The target was a carboxypeptidase regulatory-like domain-containing protein from Gimesia. Its binding site consisted mainly of β-strands, with adjoining loops, and mixed small and nonpolar residues with charged ones.

Target sequence: MKLQTCLMLILYSAAVIGLGGCNNQSTFERTQVEGVVTLNGNPVEQGVITFIPAGKGASAGAKIESGKFAIPKETGPSPGEYKVEIDSSIPTGKQILDTDGETMVTEYENGIPPRFNRQTELTVTLKEGNNQQLFDLETK

Starting sequence of the 88-residue minibinder: DDDEEVVVEVKKSEVPPYMQLFLMRQMERRGAEVVSTPTTIRFRLPRKLAENLEAFLEAFREHEEDGGDDSDAVNLFLDYMNADLDAQ

All structures and binding outcomes described here were computed, not measured. In the starting model, the binder's first helix lay across target residues including V48, E85, D87 and Y108, while its third helix met the stretch from S59 to A62. Each round introduced one mutation into the template, meaning the best design up to that point.

Round 1 tested V74P, which the computational screen predicted to strengthen binding. In the third helix, proline rested against target V48, G61 and A62, as valine had. Nearby, binder S71 gained a backbone hydrogen bond with target K63, and binder N75 shifted its packing from target T75 to A60. Proline restricts the backbone and may have settled this segment favorably, even though binder D70 moved near the like-charged target E65. V74P was carried forward.

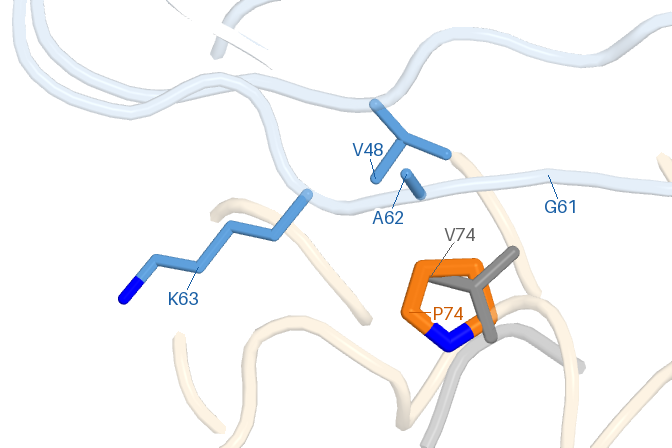
V74P beside target V48, G61, A62 and K63, with the old side chain in gray, the new one in orange and target residues in blue. Throughout, dashed lines are the polar contacts of just the one model drawn; the discussion ignores those that don't recur across predictions.

In round 2, grafting L21F onto the template improved its modelled grip on the target. Leucine in the first helix had contacted target D87, S89 and N110. Phenylalanine kept those partners and extended to Y108 and E109. The broader coverage may have helped, as may the loss of close like-charge pairings between binder R25 and target R118 and between binder D70 and target E65. L21F joined V74P in the template.

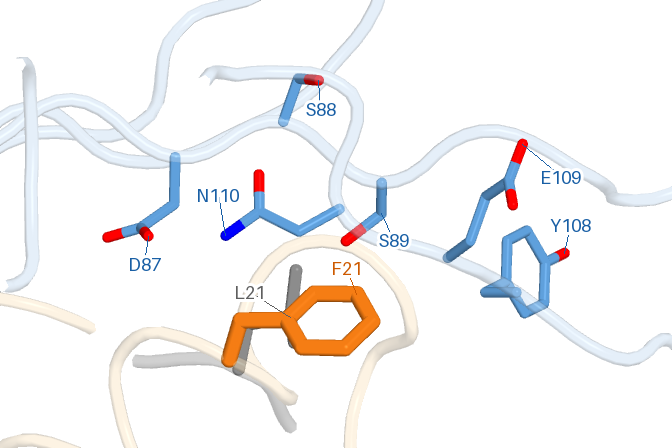
L21F with target D87, S88, S89, Y108, E109 and N110.

For round 3, the expectation from modelling was that F22V weakened binding. This first-helix phenylalanine had lain against target V48 and T50, whereas valine touched V48 and D87. The neighboring binder F21 also lost target Y108. A small, branched side chain probably could not fill the space over T50, and new contacts from binder N82 to target A58 and S59 apparently did not compensate. The template kept F22.

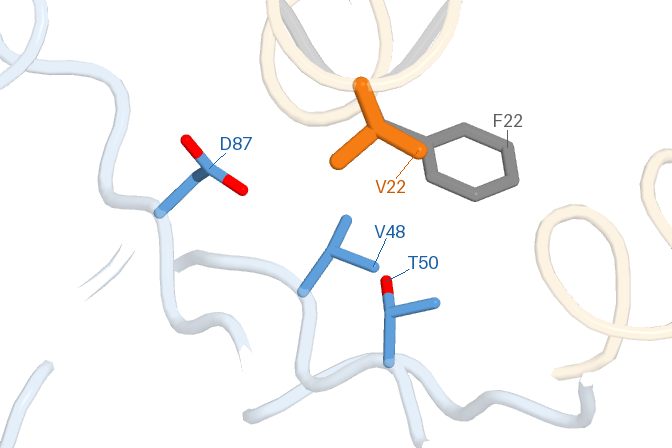
F22V with target V48, T50 and D87.

Round 4 flagged Q20I as probably indistinguishable from the template in predicted binding. Both glutamine and isoleucine at this first-helix position only grazed target Y108, so the more hydrophobic side chain seemed to find little extra surface to bury. The mutation was not retained.

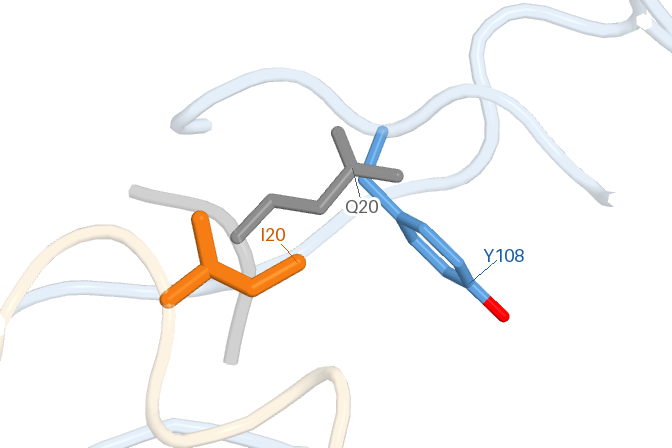
Q20I near target Y108.

In round 5, D72E was predicted to leave binding unchanged. This binder loop residue had no persistent contact with the target in either form. Lengthening the side chain by a methylene preserved its charge without bringing it to a partner, and D72 stayed.

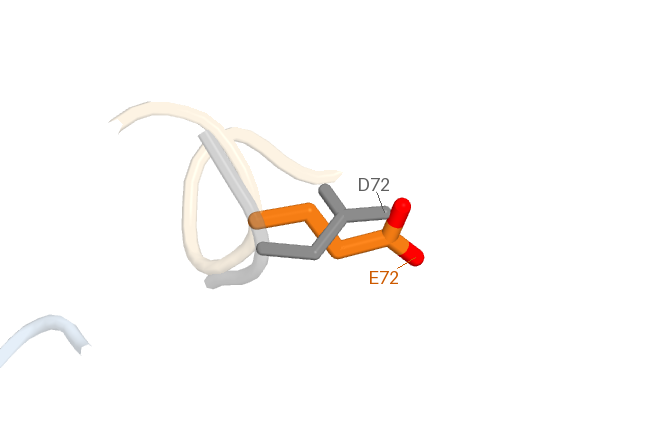
D72E, with no target residue close enough to be drawn.

Introducing F21I in round 6 loosened the template's computed hold on the target. Isoleucine kept target D87, S89 and N110 but gave up Y108 and E109, returning to the footprint of the original leucine. Binder R25 also moved back toward the positively charged target R118. Either change could have contributed, and both aliphatic residues had now fared worse here than phenylalanine. F21 was retained.

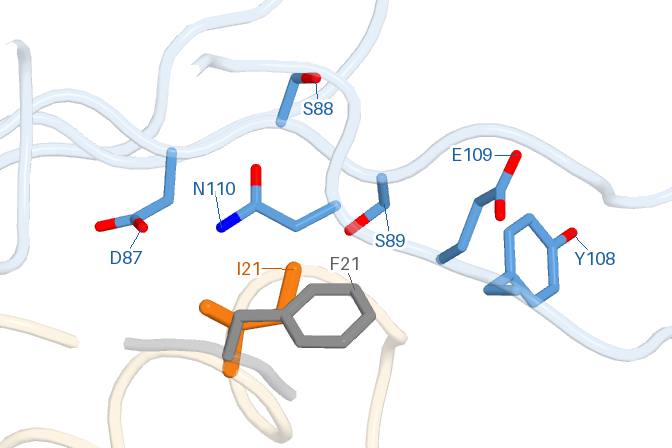
F21I with target D87, S88, S89, Y108, E109 and N110.

The estimate for round 7 was that Y18F left predicted affinity about the same. From the first helix, either ring covered target Q46, G47, V48 and K63. Because the two residues differ only by a hydroxyl, the result suggested that the ring supplied the useful contact and the hydroxyl added little. The template kept its tyrosine.

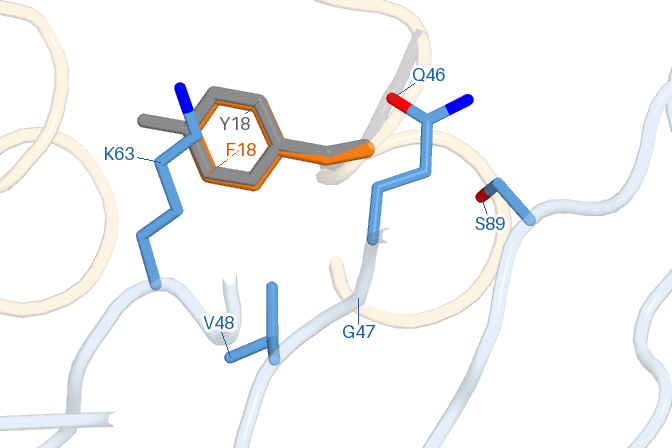
Y18F with target Q46, G47, V48, K63 and S89.

P38K, in round 8, emerged as probably equivalent to the template in modelled binding. Proline in this binder loop leaned on target I96, and lysine did the same, presumably through the hydrocarbon part of its side chain. The added charge formed no salt bridge, and the mutation was set aside.

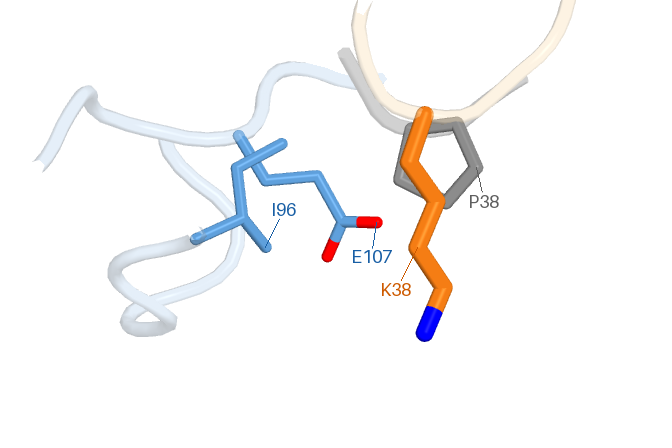
P38K near target I96 and E107.

In round 9, the screen predicted no appreciable change in binding from D66A. The position lay in the binder's second helix, where neither aspartate nor alanine engaged the target consistently. Binder Q20 settled more closely against target Y108, without evident benefit. D66 remained in the template.

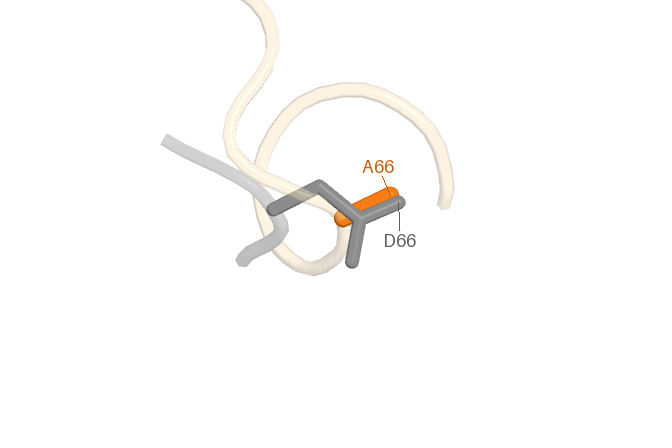
D66A, with no target residue near enough to appear.

Placing R29K on the template in round 10 left its predicted grip unchanged. Arginine at this first-helix position formed a salt bridge with target E85, and lysine reproduced it. The pairing therefore did not appear to need arginine's guanidinium group. With no gain from the exchange, R29 was kept.

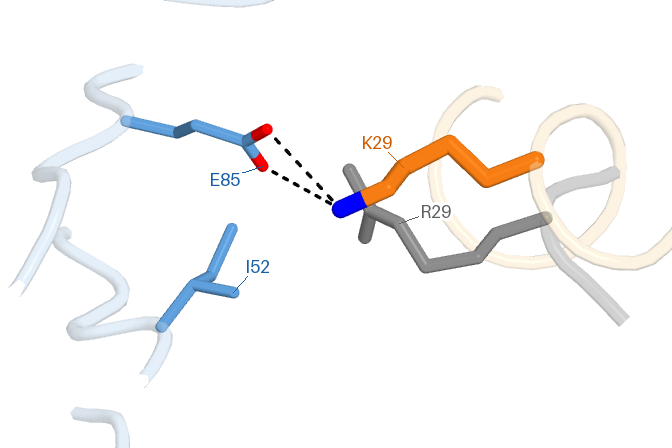
R29K with target I52 and E85.

In round 11, F22W was expected to bind about as well as the template. Tryptophan stayed on target V48, reached D87 and replaced the packing against T50 with a hydrogen bond. Set beside the valine result, this suggested that the site favored a large ring, although still more bulk and a hydrogen-bond donor brought no net advantage. The mutation was not adopted.

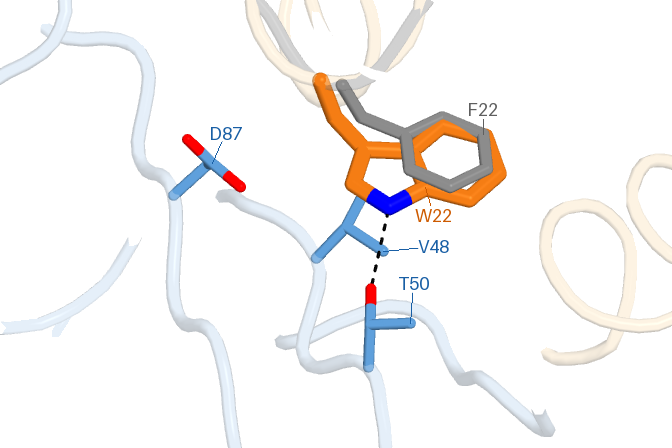
F22W with target V48, T50 and D87.

Round 12 flagged Y18K as probably far looser than the template in predicted binding. Lysine still touched target G47 and K63, but it lost the ring's contacts with Q46 and V48 and put a positive charge next to that of K63. Lost packing combined with electrostatic repulsion offered a plausible explanation for so large a decline. Y18 was retained.

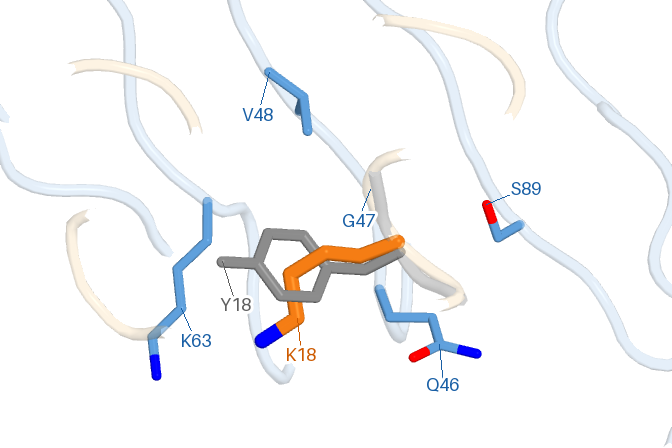
Y18K with target Q46, G47, V48, K63 and S89.

In round 13, S71A was computed to leave binding essentially unchanged. Serine in this binder loop had rested against target K63, which alanine only brushed. Neither the hydroxyl nor the closer contact seemed to contribute much, and the template was left as it was.

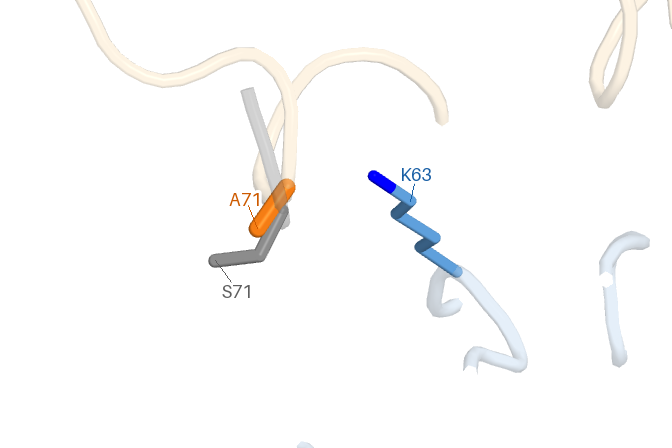
S71A near target K63.

Grafting Y18D onto the template in round 14 weakened its modelled grip. Aspartate kept target G47, formed a salt bridge with K63 and made a backbone hydrogen bond to S89, but it lost Q46 and V48. The decline was smaller than with lysine, consistent with a negative charge being better tolerated beside K63. Even so, the polar interactions apparently could not replace the ring's packing, and the mutation was discarded.

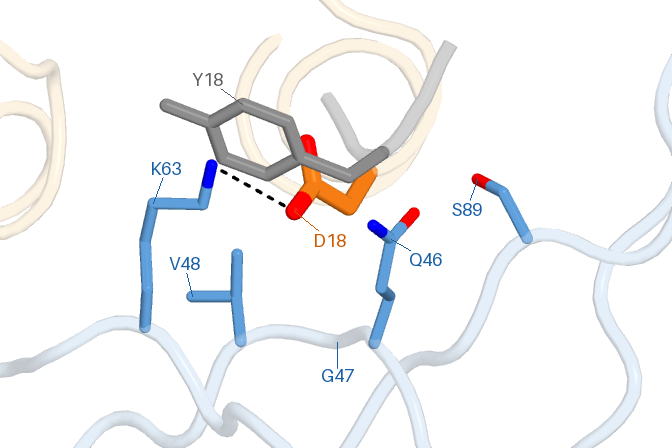
Y18D with target Q46, G47, V48, K63 and S89.

For round 15, the prediction was that K11R made little difference to binding. Lysine in the binder's first strand had only skimmed target T99, whereas arginine formed a salt bridge with D98. Charge pairs at the edge of an interface often yield little once the cost of displacing water is paid, which may have applied here. K11 stayed.

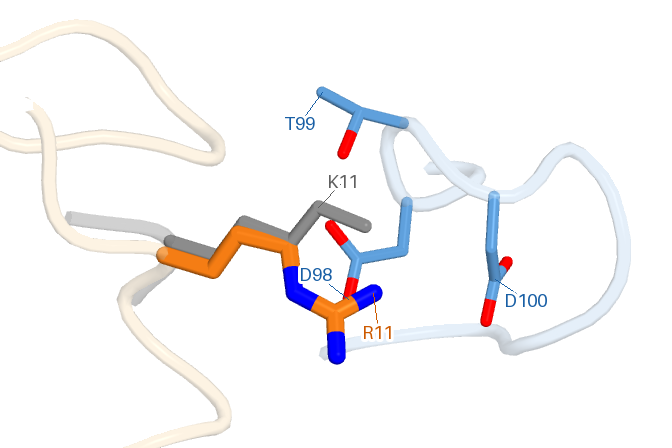
K11R near target D98, T99 and D100, with the old binder superimposed on the new pose.

K11S, in round 16, was marked as probably level with the template in computed affinity. Serine exchanged lysine's glancing contact with target T99 for a hydrogen bond to D98. Thus neither a charged nor a neutral link from this position to D98 appeared to add anything, and the mutation was not carried forward.

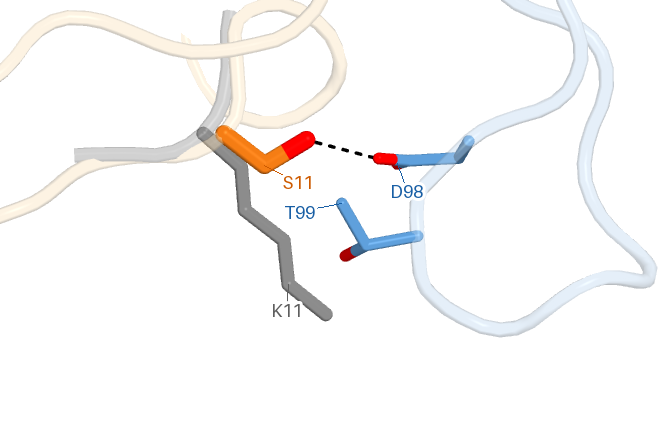
K11S near target D98 and T99.

In round 17, the screen predicted that F21Y left binding about the same. Tyrosine held on to target D87, E109 and N110 and added a hydrogen bond to the N110 backbone, but no longer lay against S89 or Y108. The polar gain may have balanced the lost packing. The template kept phenylalanine.

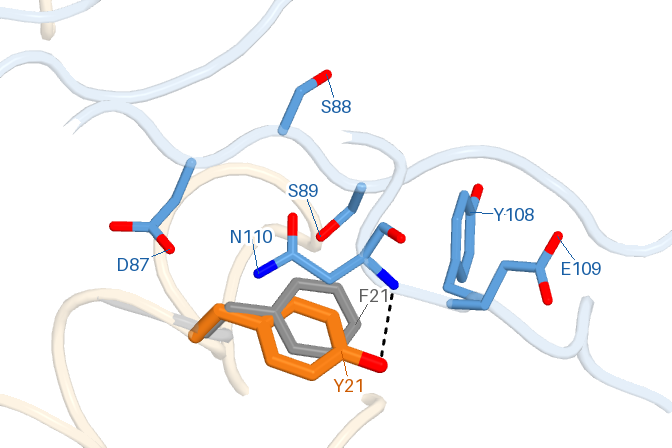
F21Y with target D87, S88, S89, Y108, E109 and N110.

Introducing F21D in round 18 left the template's predicted hold roughly unchanged. Aspartate contacted and hydrogen-bonded to target N110, but lost the rest of the ring's packing and sat near the like-charged target D87. Binder P17 also lost its backbone hydrogen bond to target S89. These contacts did not explain why aspartate was tolerated when isoleucine was not, and the result argued against a strict need for a ring. F21 was kept.

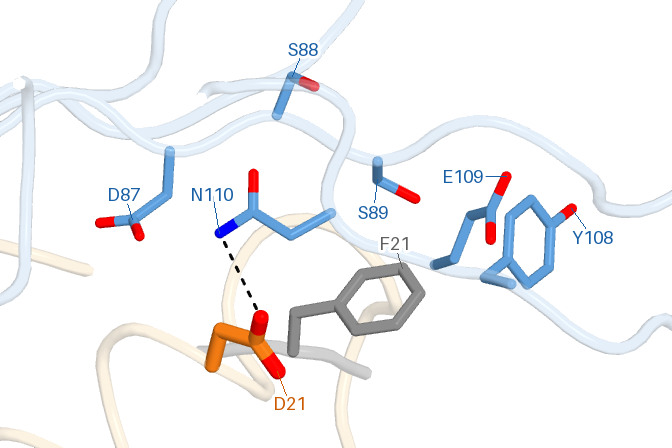
F21D with target D87, S88, S89, Y108, E109 and N110.

In round 19, R29G was expected to leave binding much as it was. Glycine abolished the salt bridge with target E85 and made no lasting contact of its own. Together with the lysine result, this suggested that the bridge was dispensable, perhaps because binder R25 also paired with E85. The mutation was not adopted.

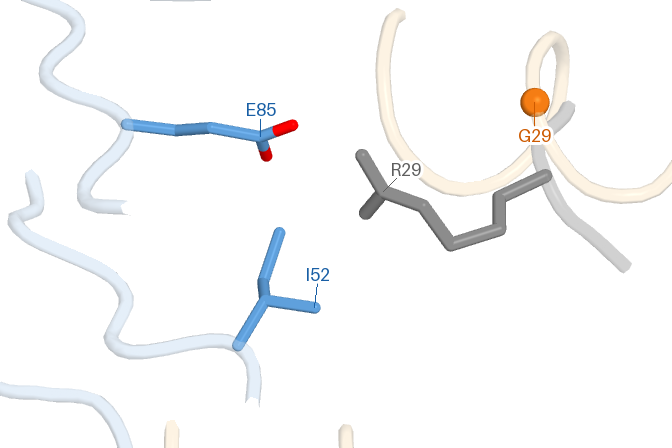
R29G with target I52 and E85.

The best design overall was the template established in round 2, carrying V74P and L21F. It was predicted to bind far better than the starting design, and its interface was modelled with confidence.

Final sequence: DDDEEVVVEVKKSEVPPYMQFFLMRQMERRGAEVVSTPTTIRFRLPRKLAENLEAFLEAFREHEEDGGDDSDAPNLFLDYMNADLDAQ

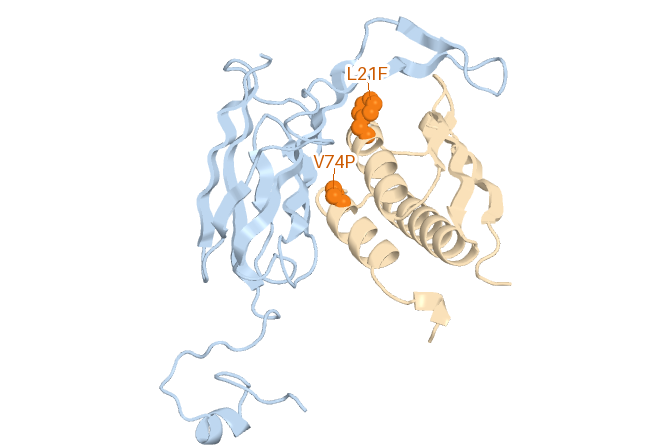
The whole final complex, with the target in pale blue, the binder in pale orange and the side chains introduced by L21F and V74P as orange spheres.

Taken together, the predictions favored a binder that covered target V48 and its neighbors with aromatic rings from the first helix. Binder position 18 was best served by tyrosine or phenylalanine, and position 22 by phenylalanine or tryptophan. At position 21, phenylalanine outperformed leucine and isoleucine, but tyrosine and aspartate, both hydrogen-bonded to target N110, matched it. In the third helix, proline was preferred to valine at position 74, against target V48, G61 and A62. Salt bridges from binder R25 to target E85 and D87, binder E28 to target R118 and binder D70 to target K63 accompanied this core, although their importance was not tested.

The substitutions to avoid, according to the predictions, were charged residues at binder position 18, especially lysine beside target K63, valine at position 22, and leucine or isoleucine at position 21. The changes tried at binder positions 11, 20, 29, 38, 66, 71 and 72 made little difference, even when they added or removed a salt bridge. Predicted binding thus depended more on how the helices fitted against the target's strands than on additional polar contacts at the rim.